Our target is the thiamine phosphate synthase/TenI domain-containing protein of an Alphaproteobacteria bacterium, or possibly one domain of it. The site is a patch where helices, strands and loops meet, mixing charged and nonpolar side chains.

Here is the target: MKQGLYLICGAETPDPITSFAKEKAGRPDALLCDPAGMTDAELRKFAAAVQAENVAFIVKNDVETALRIGADGVQIDYRPDIKKIRSKIGDIALGVLCATRDEAMRAGEAGADYIGFDGENAKELTEWWAELFNLPCVDFNPSDSSDSADFRVKPLGG

And here is the starting design, a helical minibinder of 65 residues: DYREILRRFERAEELAERGPSVEDLREVLRGFRELRDDPGFPKEDRLIVFILILPLIKEIRRAER

Predicted complex (target, then binder):
Amino acid sequence: MKQGLYLICGAETPDPITSFAKEKAGRPDALLCDPAGMTDAELRKFAAAVQAENVAFIVKNDVETALRIGADGVQIDYRPDIKKIRSKIGDIALGVLCATRDEAMRAGEAGADYIGFDGENAKELTEWWAELFNLPCVDFNPSDSSDSADFRVKPLGG
Amino acid sequence: DYREILRRFERAEELAERGPSVEDLREVLRGFRELRDDPGFPKEDRLIVFILILPLIKEIRRAER
């Protein structure tokens, strides 16, 4: 199975636009941006650079920032009110980072577009999910990422 | 099954020929999500559908401006 490429831009990434320019030849499908420490102007500029390459710009956690800067989606940690978040964000993509099988199933039912797993159990959860469910999944553990995930994860600048 | 994916893609092309409204784009987006959620949909195709959804979301955002 061919995997997509999901780039990760953490808050500590120096010069994200330049770092992204080095990675676009790999034909990434999406980029997850932690917006901490960036102004809206910086985020809009970075998002525009990413989106110009037909890469989805996904904001980590900060729903209001995602909407304000015109992101293509938002990824949140699992929470009970996902349906409210789904309604609030309208059409943009929703990813949910889950720690358990129950959380993943609930997130899918609540309208997530993809499920993410991290931590020590991520590979096992990803393999379980990929075998049983249609919703795409991402294994965010770069050291032991599962081949069963729909996306290969790569830190920007790494 | 690629046949349903192709039907959804053909619908998007038809709308593009006449300059799709935001509502037309949302119809296509809903269709792809429904296809992905169908229990009969082949699991090996789910990434392809999601990748098609992402540019469509981008197009909807642009059209709303």
């Amino acid at each position: 199975m061919k995997q997509g490429l999901y780039l990760i831009c953490g808050a500590e990434t120096p010069d994200p636009i330049t770092s992204f320019a080095k990675e676009k030849a790999g034909r990434p499908d999406a980029l997850l941006c932690d917006p901490a420490g960036m102004t809206d102007a910086e985020l809009r500029k970075f998002a525009a650079a990413v989106q110009a390459e037909n890469v989805a710009f996904i904001v980590k956690n900060d729903v209001e920032t995602a909407l304000r800067i015109g992101a293509d989606g938002v990824q949140i940690d699992y929470r009970p009110d996902i349906k409210k978040i789904r309604s609030k964000i309208g059409d943009i993509a929703l990813g949910v980072l889950c720690a358990t099988r129950d959380e993943a199933m609930r997130a899918g039912e609540a309208g997530a577009d993809y499920i993410g797993f991290d931590g020590e159990n991520a590979k096992e959860l990803t393999e379980w999910w990929a075998e049983l469910f249609n919703l795409p999944c991402v294994d965010f553990n770069p050291s032991d990422s599962s081949d069963s995930a729909d996306f290969r994860v790569k830190p920007l600048g790494g | 099954d690629y046949r349903e994916i192709l039907r959804r893609f053909e619908r998007a092309e038809e709308l593009a020929e006449r300059g799709p409204s935001v509502e037309d784009l949302r119809e296509v987006l809903r269709g792809f999500r429904e296809l992905r959620d169908d229990p009969g949909f082949p699991k090996e195709d789910r990434l392809i559908v999601f990748i098609l959804i992402l540019p469509l979301i981008k197009e909807i955002r642009r059209a709303e401006r």

None of these binders was ever made or assayed, so every structure and outcome you will hear about is a prediction. Each trial mutated the best design so far, which I will call the incumbent. At the outset, the modelling could not place the binder on the target with confidence.

We begin with F41->L, in a binder loop, and L54->P, in its third helix, which together appeared in the prediction to impair binding. Neither version had a reliable pose, so there were no contacts to compare. Proline lacks the backbone NH that a helix uses for hydrogen bonding and may have distorted this one, but the pair was never separated.

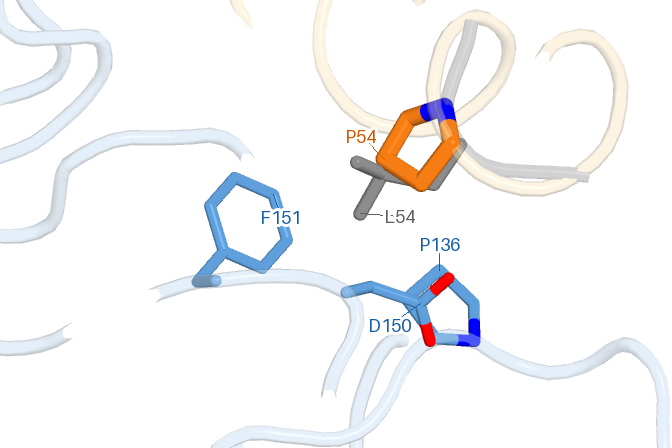
L54->P near target P136, D150 and F151, with the designs superimposed and, as in all close-ups, the old side chain gray, the new one orange and target residues blue. These views use one predicted model apiece and draw its polar contacts as dashes; the text counts only contacts that most of the models share.

The second trial, R46->Y in the third helix, was a predicted loss for binding. It exchanged a flexible, positive side chain for a neutral aromatic ring. With the placement uncertain before and after, I cannot tie the loss to any contact.

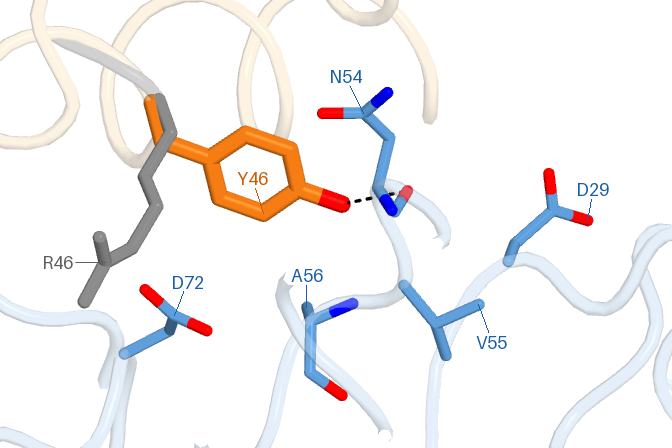
R46->Y, with the designs superimposed, near target D29, N54, A56 and D72.

Next came R61->K, farther along that helix, which made a roughly equivalent binder to the incumbent in the calculation. Lysine kept the positive charge, and the pose remained unresolved. The mutation was not retained.

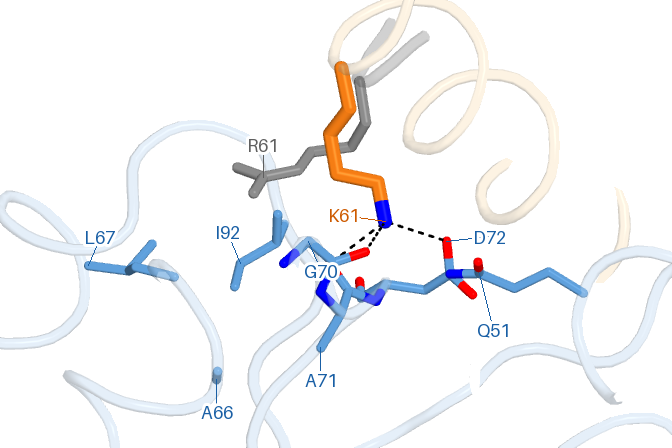
R61->K with target Q51, G70, D72 and I92.

The form combining R33->Y, in the second helix, with R61->K was predicted to grip the target less tightly. Again there was no trustworthy pose to inspect. Since R61->K alone had changed little, suspicion falls on the tyrosine.

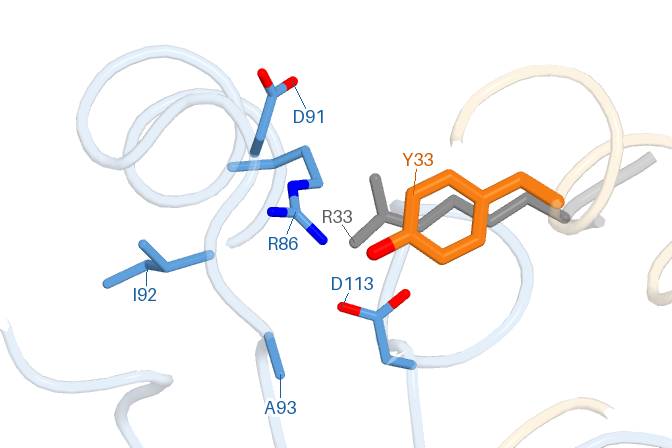
R33->Y with target R86, D91 and D113.

In the fifth trial, I51->L in the third helix came out far stronger than the incumbent in predicted binding. The binder now took a definite position, with L51 resting against target D29. Leucine and isoleucine are isomers, but isoleucine branches right beside the backbone, while leucine branches a carbon farther out and is more at home in a helix. That shape may have let the helix settle onto the target, although the contact alone hardly explains so large an effect. This design became the incumbent.

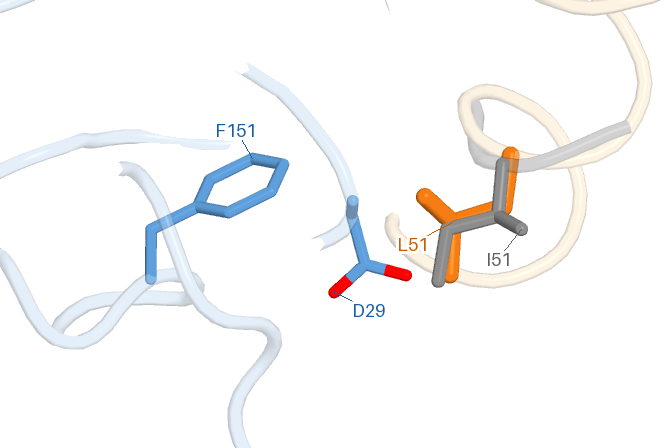
I51->L with target D29 and F151.

At the same position, L51->H appeared in the modelling to impair binding severely. The contact with target D29 was gone, along with any dependable pose. Histidine might seem a reasonable neighbor for an aspartate, but a flat, polar ring was apparently no substitute for leucine's branched hydrocarbon.

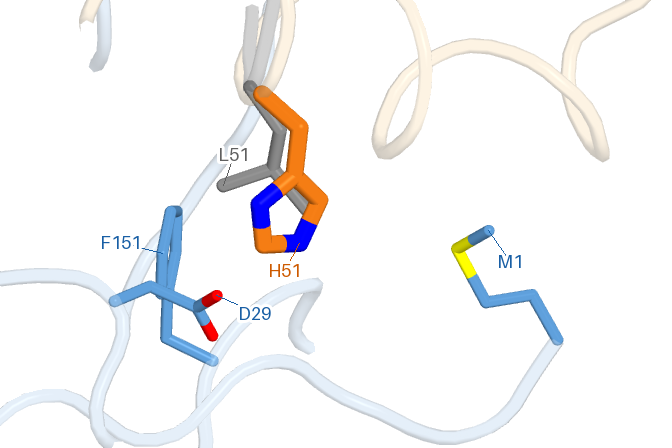
L51->H with target M1, D29 and F151.

D37->Y in the second helix, together with E44->A in the third, was a large predicted loss. Binder D37 had only grazed target L135, and binder E44 had only grazed target M1, yet the double mutant could no longer be placed reliably. Such faint contacts do not account for that. The added bulk or the removal of two negative charges could have mattered, and we cannot say which mutation was responsible.

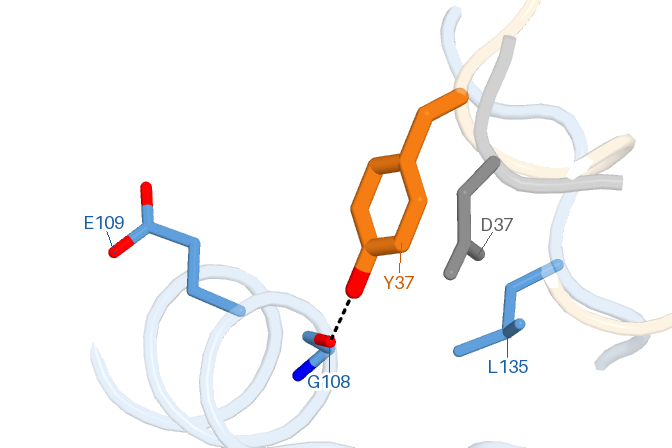
D37->Y with target G108, E109 and L135.

Relative to the incumbent, R33->Q made a much poorer binder by prediction. Binder R33 had formed a salt bridge with target D113 and a hydrogen bond to the backbone of target D91, despite lying near the like charge of target R86. With glutamine, the pose became uncertain. Glutamine can donate hydrogen bonds, but it is shorter and neutral, so I infer that arginine's reach and charge were worth more than any repulsion they brought.

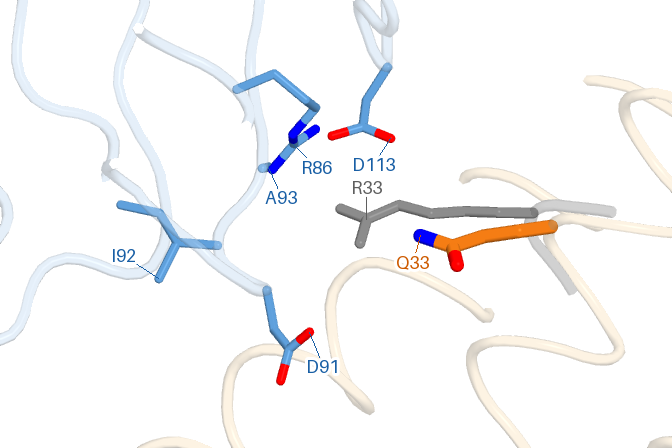
R33->Q with target R86, D91 and D113.

The R65->A form was expected to hold the target about as tightly as the incumbent. This is the binder's last residue, and neither side chain made lasting contact with the target. A loose end plausibly had little to contribute, and the incumbent stayed.

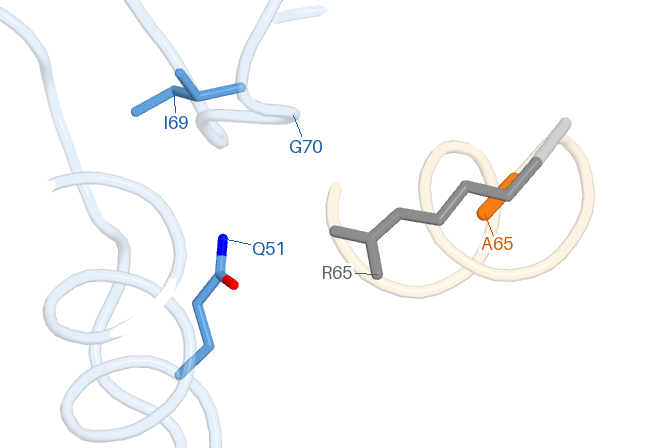
R65->A with target Q51, I69 and G70.

The tenth trial paired R46->K with F50->N, both in the third helix, and computed binding was far weaker than the incumbent's. Binder R46 had hydrogen-bonded to the backbone of target A130 and F133, formed a salt bridge with D150, and lain against the target's N134, L135 and P136. Binder F50 had nestled among target D113, Y114, P136 and F151. The mutant had no convincing pose. Lysine keeps the charge but lacks arginine's broad fan of hydrogen-bond donors, and asparagine cannot supply a large nonpolar face. Either change, or both, could have done the damage.

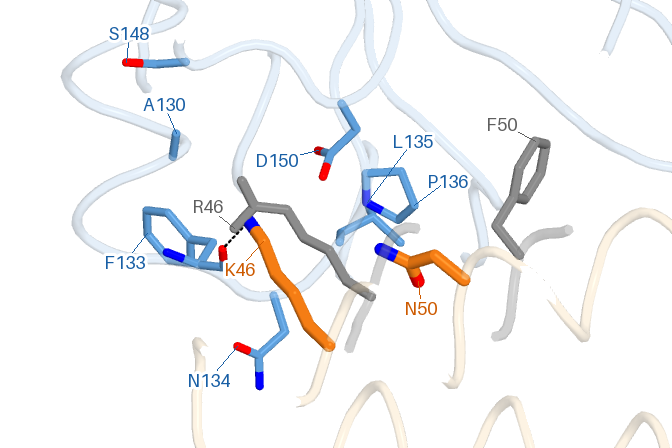
R46->K and F50->N with target A130, F133, P136 and D150.

K43->I, at the start of the third helix, appeared to improve predicted binding. The lysine had leaned on target E131, L132 and F133, whereas isoleucine kept to L132 and F133. Giving up a positive charge beside a glutamate might look costly, but the two had not formed a salt bridge. A compact hydrocarbon probably suited the leucine and phenylalanine better. I43 joined L51 in the incumbent.

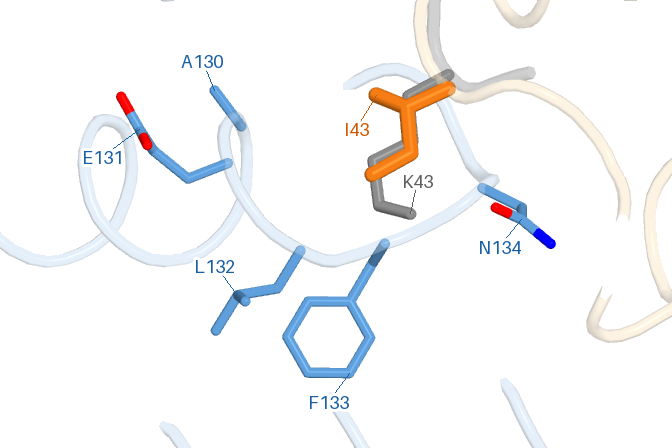
K43->I with target E131, L132 and F133.

L25->Y in the second helix, with D38->S in the following loop, was a computed gain for binding. Position 25 had no persistent target contact as either residue. The backbone of binder D38 had hydrogen-bonded to target N134, which the serine merely brushed. The contacts therefore do not explain the gain, and neither mutation can claim it alone. Both were carried forward.

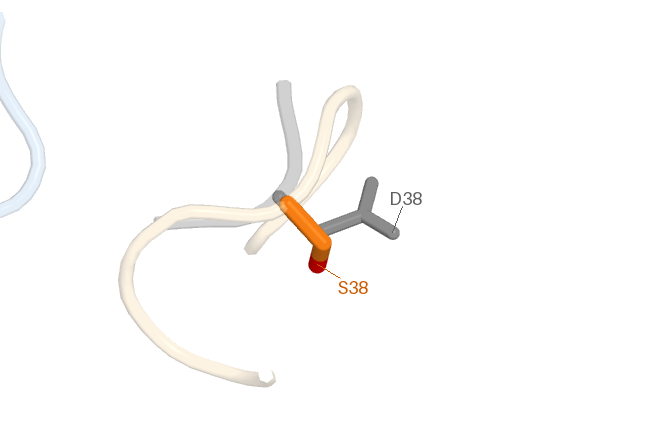
D38->S, with no target residue near enough to be drawn.

Compared with this incumbent, F50->G was predicted to make a far poorer binder. It removed the ring that had sat against target D113, Y114, P136 and F151, and the modelling lost its hold on the pose. Glycine leaves that surface uncovered and also tends to loosen a helix. Here position 50 changed alone, and the result, like the earlier pair containing asparagine, fits a need for a large nonpolar side chain.

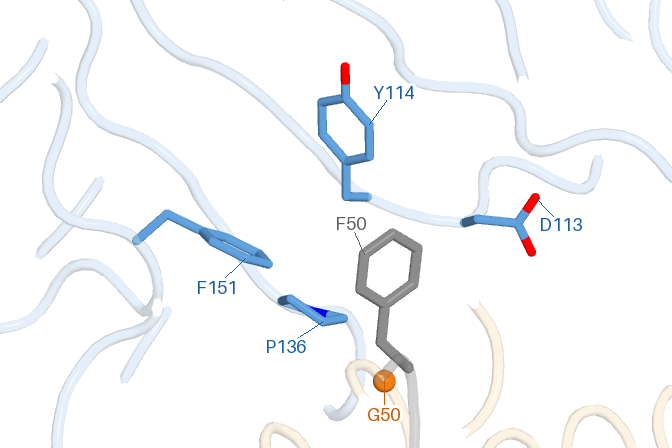
F50->G with target D113, Y114, P136 and F151.

The K58->G form, altered in the third helix, was modelled as gripping about as tightly as the incumbent. The lysine's hydrogen bond to target N54 disappeared, leaving the glycine in glancing contact with target D72. That bond was apparently dispensable, perhaps because water can satisfy such polar groups equally well. The incumbent kept its lysine.

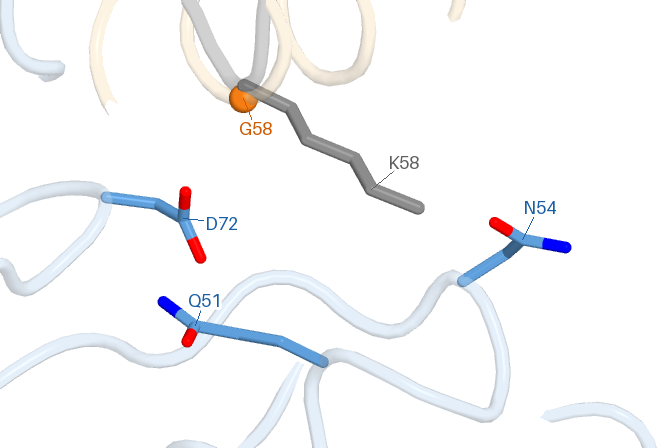
K58->G with target Q51, N54 and D72.

Then came L51->N, with far weaker predicted binding than the incumbent. By this stage, binder L51 lay against both D29 and F151 of the target, while asparagine only skimmed D29. Asparagine branches where leucine does, but it is smaller and polar. Taken with isoleucine and histidine, this suggests that the position needed both leucine's shape and its nonpolar character.

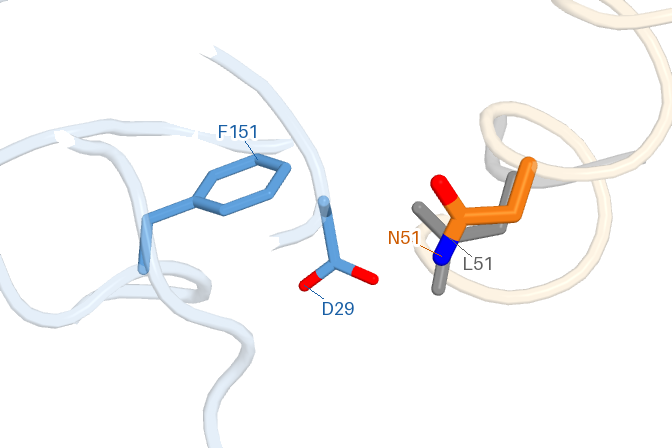
L51->N with target D29 and F151.

R33->Y, this time on its own, appeared in the calculation to impair binding greatly. The arginine's salt bridge to target D113 and hydrogen bond to the backbone of target D91 gave way to an undetermined pose. Tyrosine has length and a hydroxyl, but like glutamine it is neutral, which again points to a need for positive charge here.

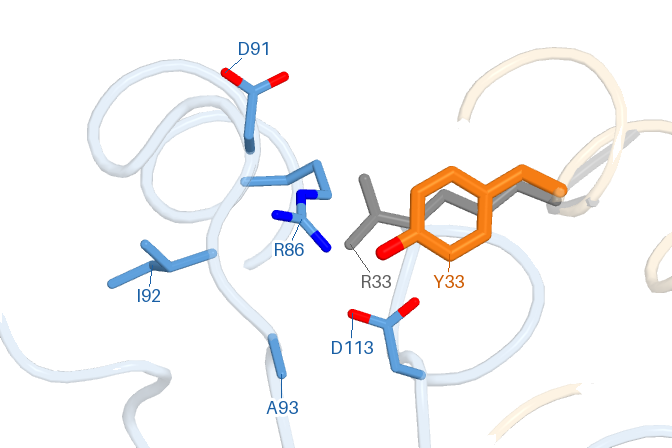
R33->Y, with the designs superimposed, near target R86, D91 and D113.

The best design overall was thus the one from the twelfth trial, carrying L25->Y, D38->S, K43->I and I51->L. It was predicted to bind far better than the start, and its interface was modelled with confidence.

Here is its sequence: DYREILRRFERAEELAERGPSVEDYREVLRGFRELRDSPGFPIEDRLIVFLLILPLIKEIRRAER

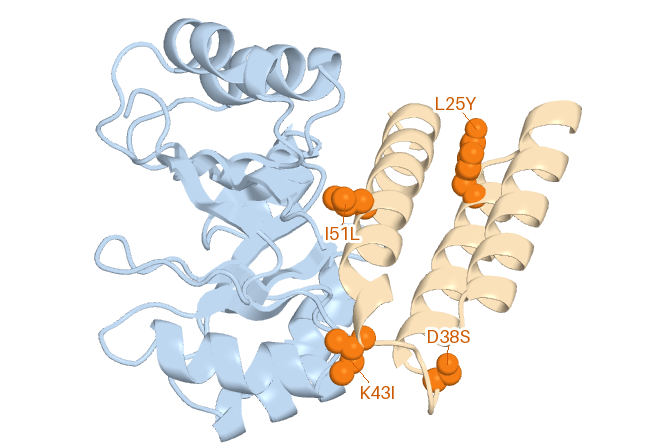
The final complex, with the target pale blue, the binder pale orange and the side chains that differ from the start as orange spheres.

So what does this target want from a binder? The predictions favor a nonpolar face on the third helix, with leucine at 51 against target D29 and F151, a large ring at 50 against target Y114, P136 and F151, and isoleucine rather than lysine at 43, beside target L132. Binder L47, L54 and I57 extended that face in the final model, although their individual worth was not established.

Around this face, the predictions favor arginines that reach the target's aspartates and backbone. The clearest case is binder R33, paired with target D113. Binder R46, paired with target D150, is probably worth keeping too, though once a pose had emerged it was never mutated alone. Binder R26, R36 and R61 also formed modelled salt bridges, with target D91, D113 and D72 respectively, but those bridges were not tested.

The things to avoid, by these predictions, are a neutral residue at binder position 33, a small one at 50, and a polar residue or isoleucine at 51. Positions 58 and 65 look more forgiving, since each lost most or all of its side chain with little change in expected binding.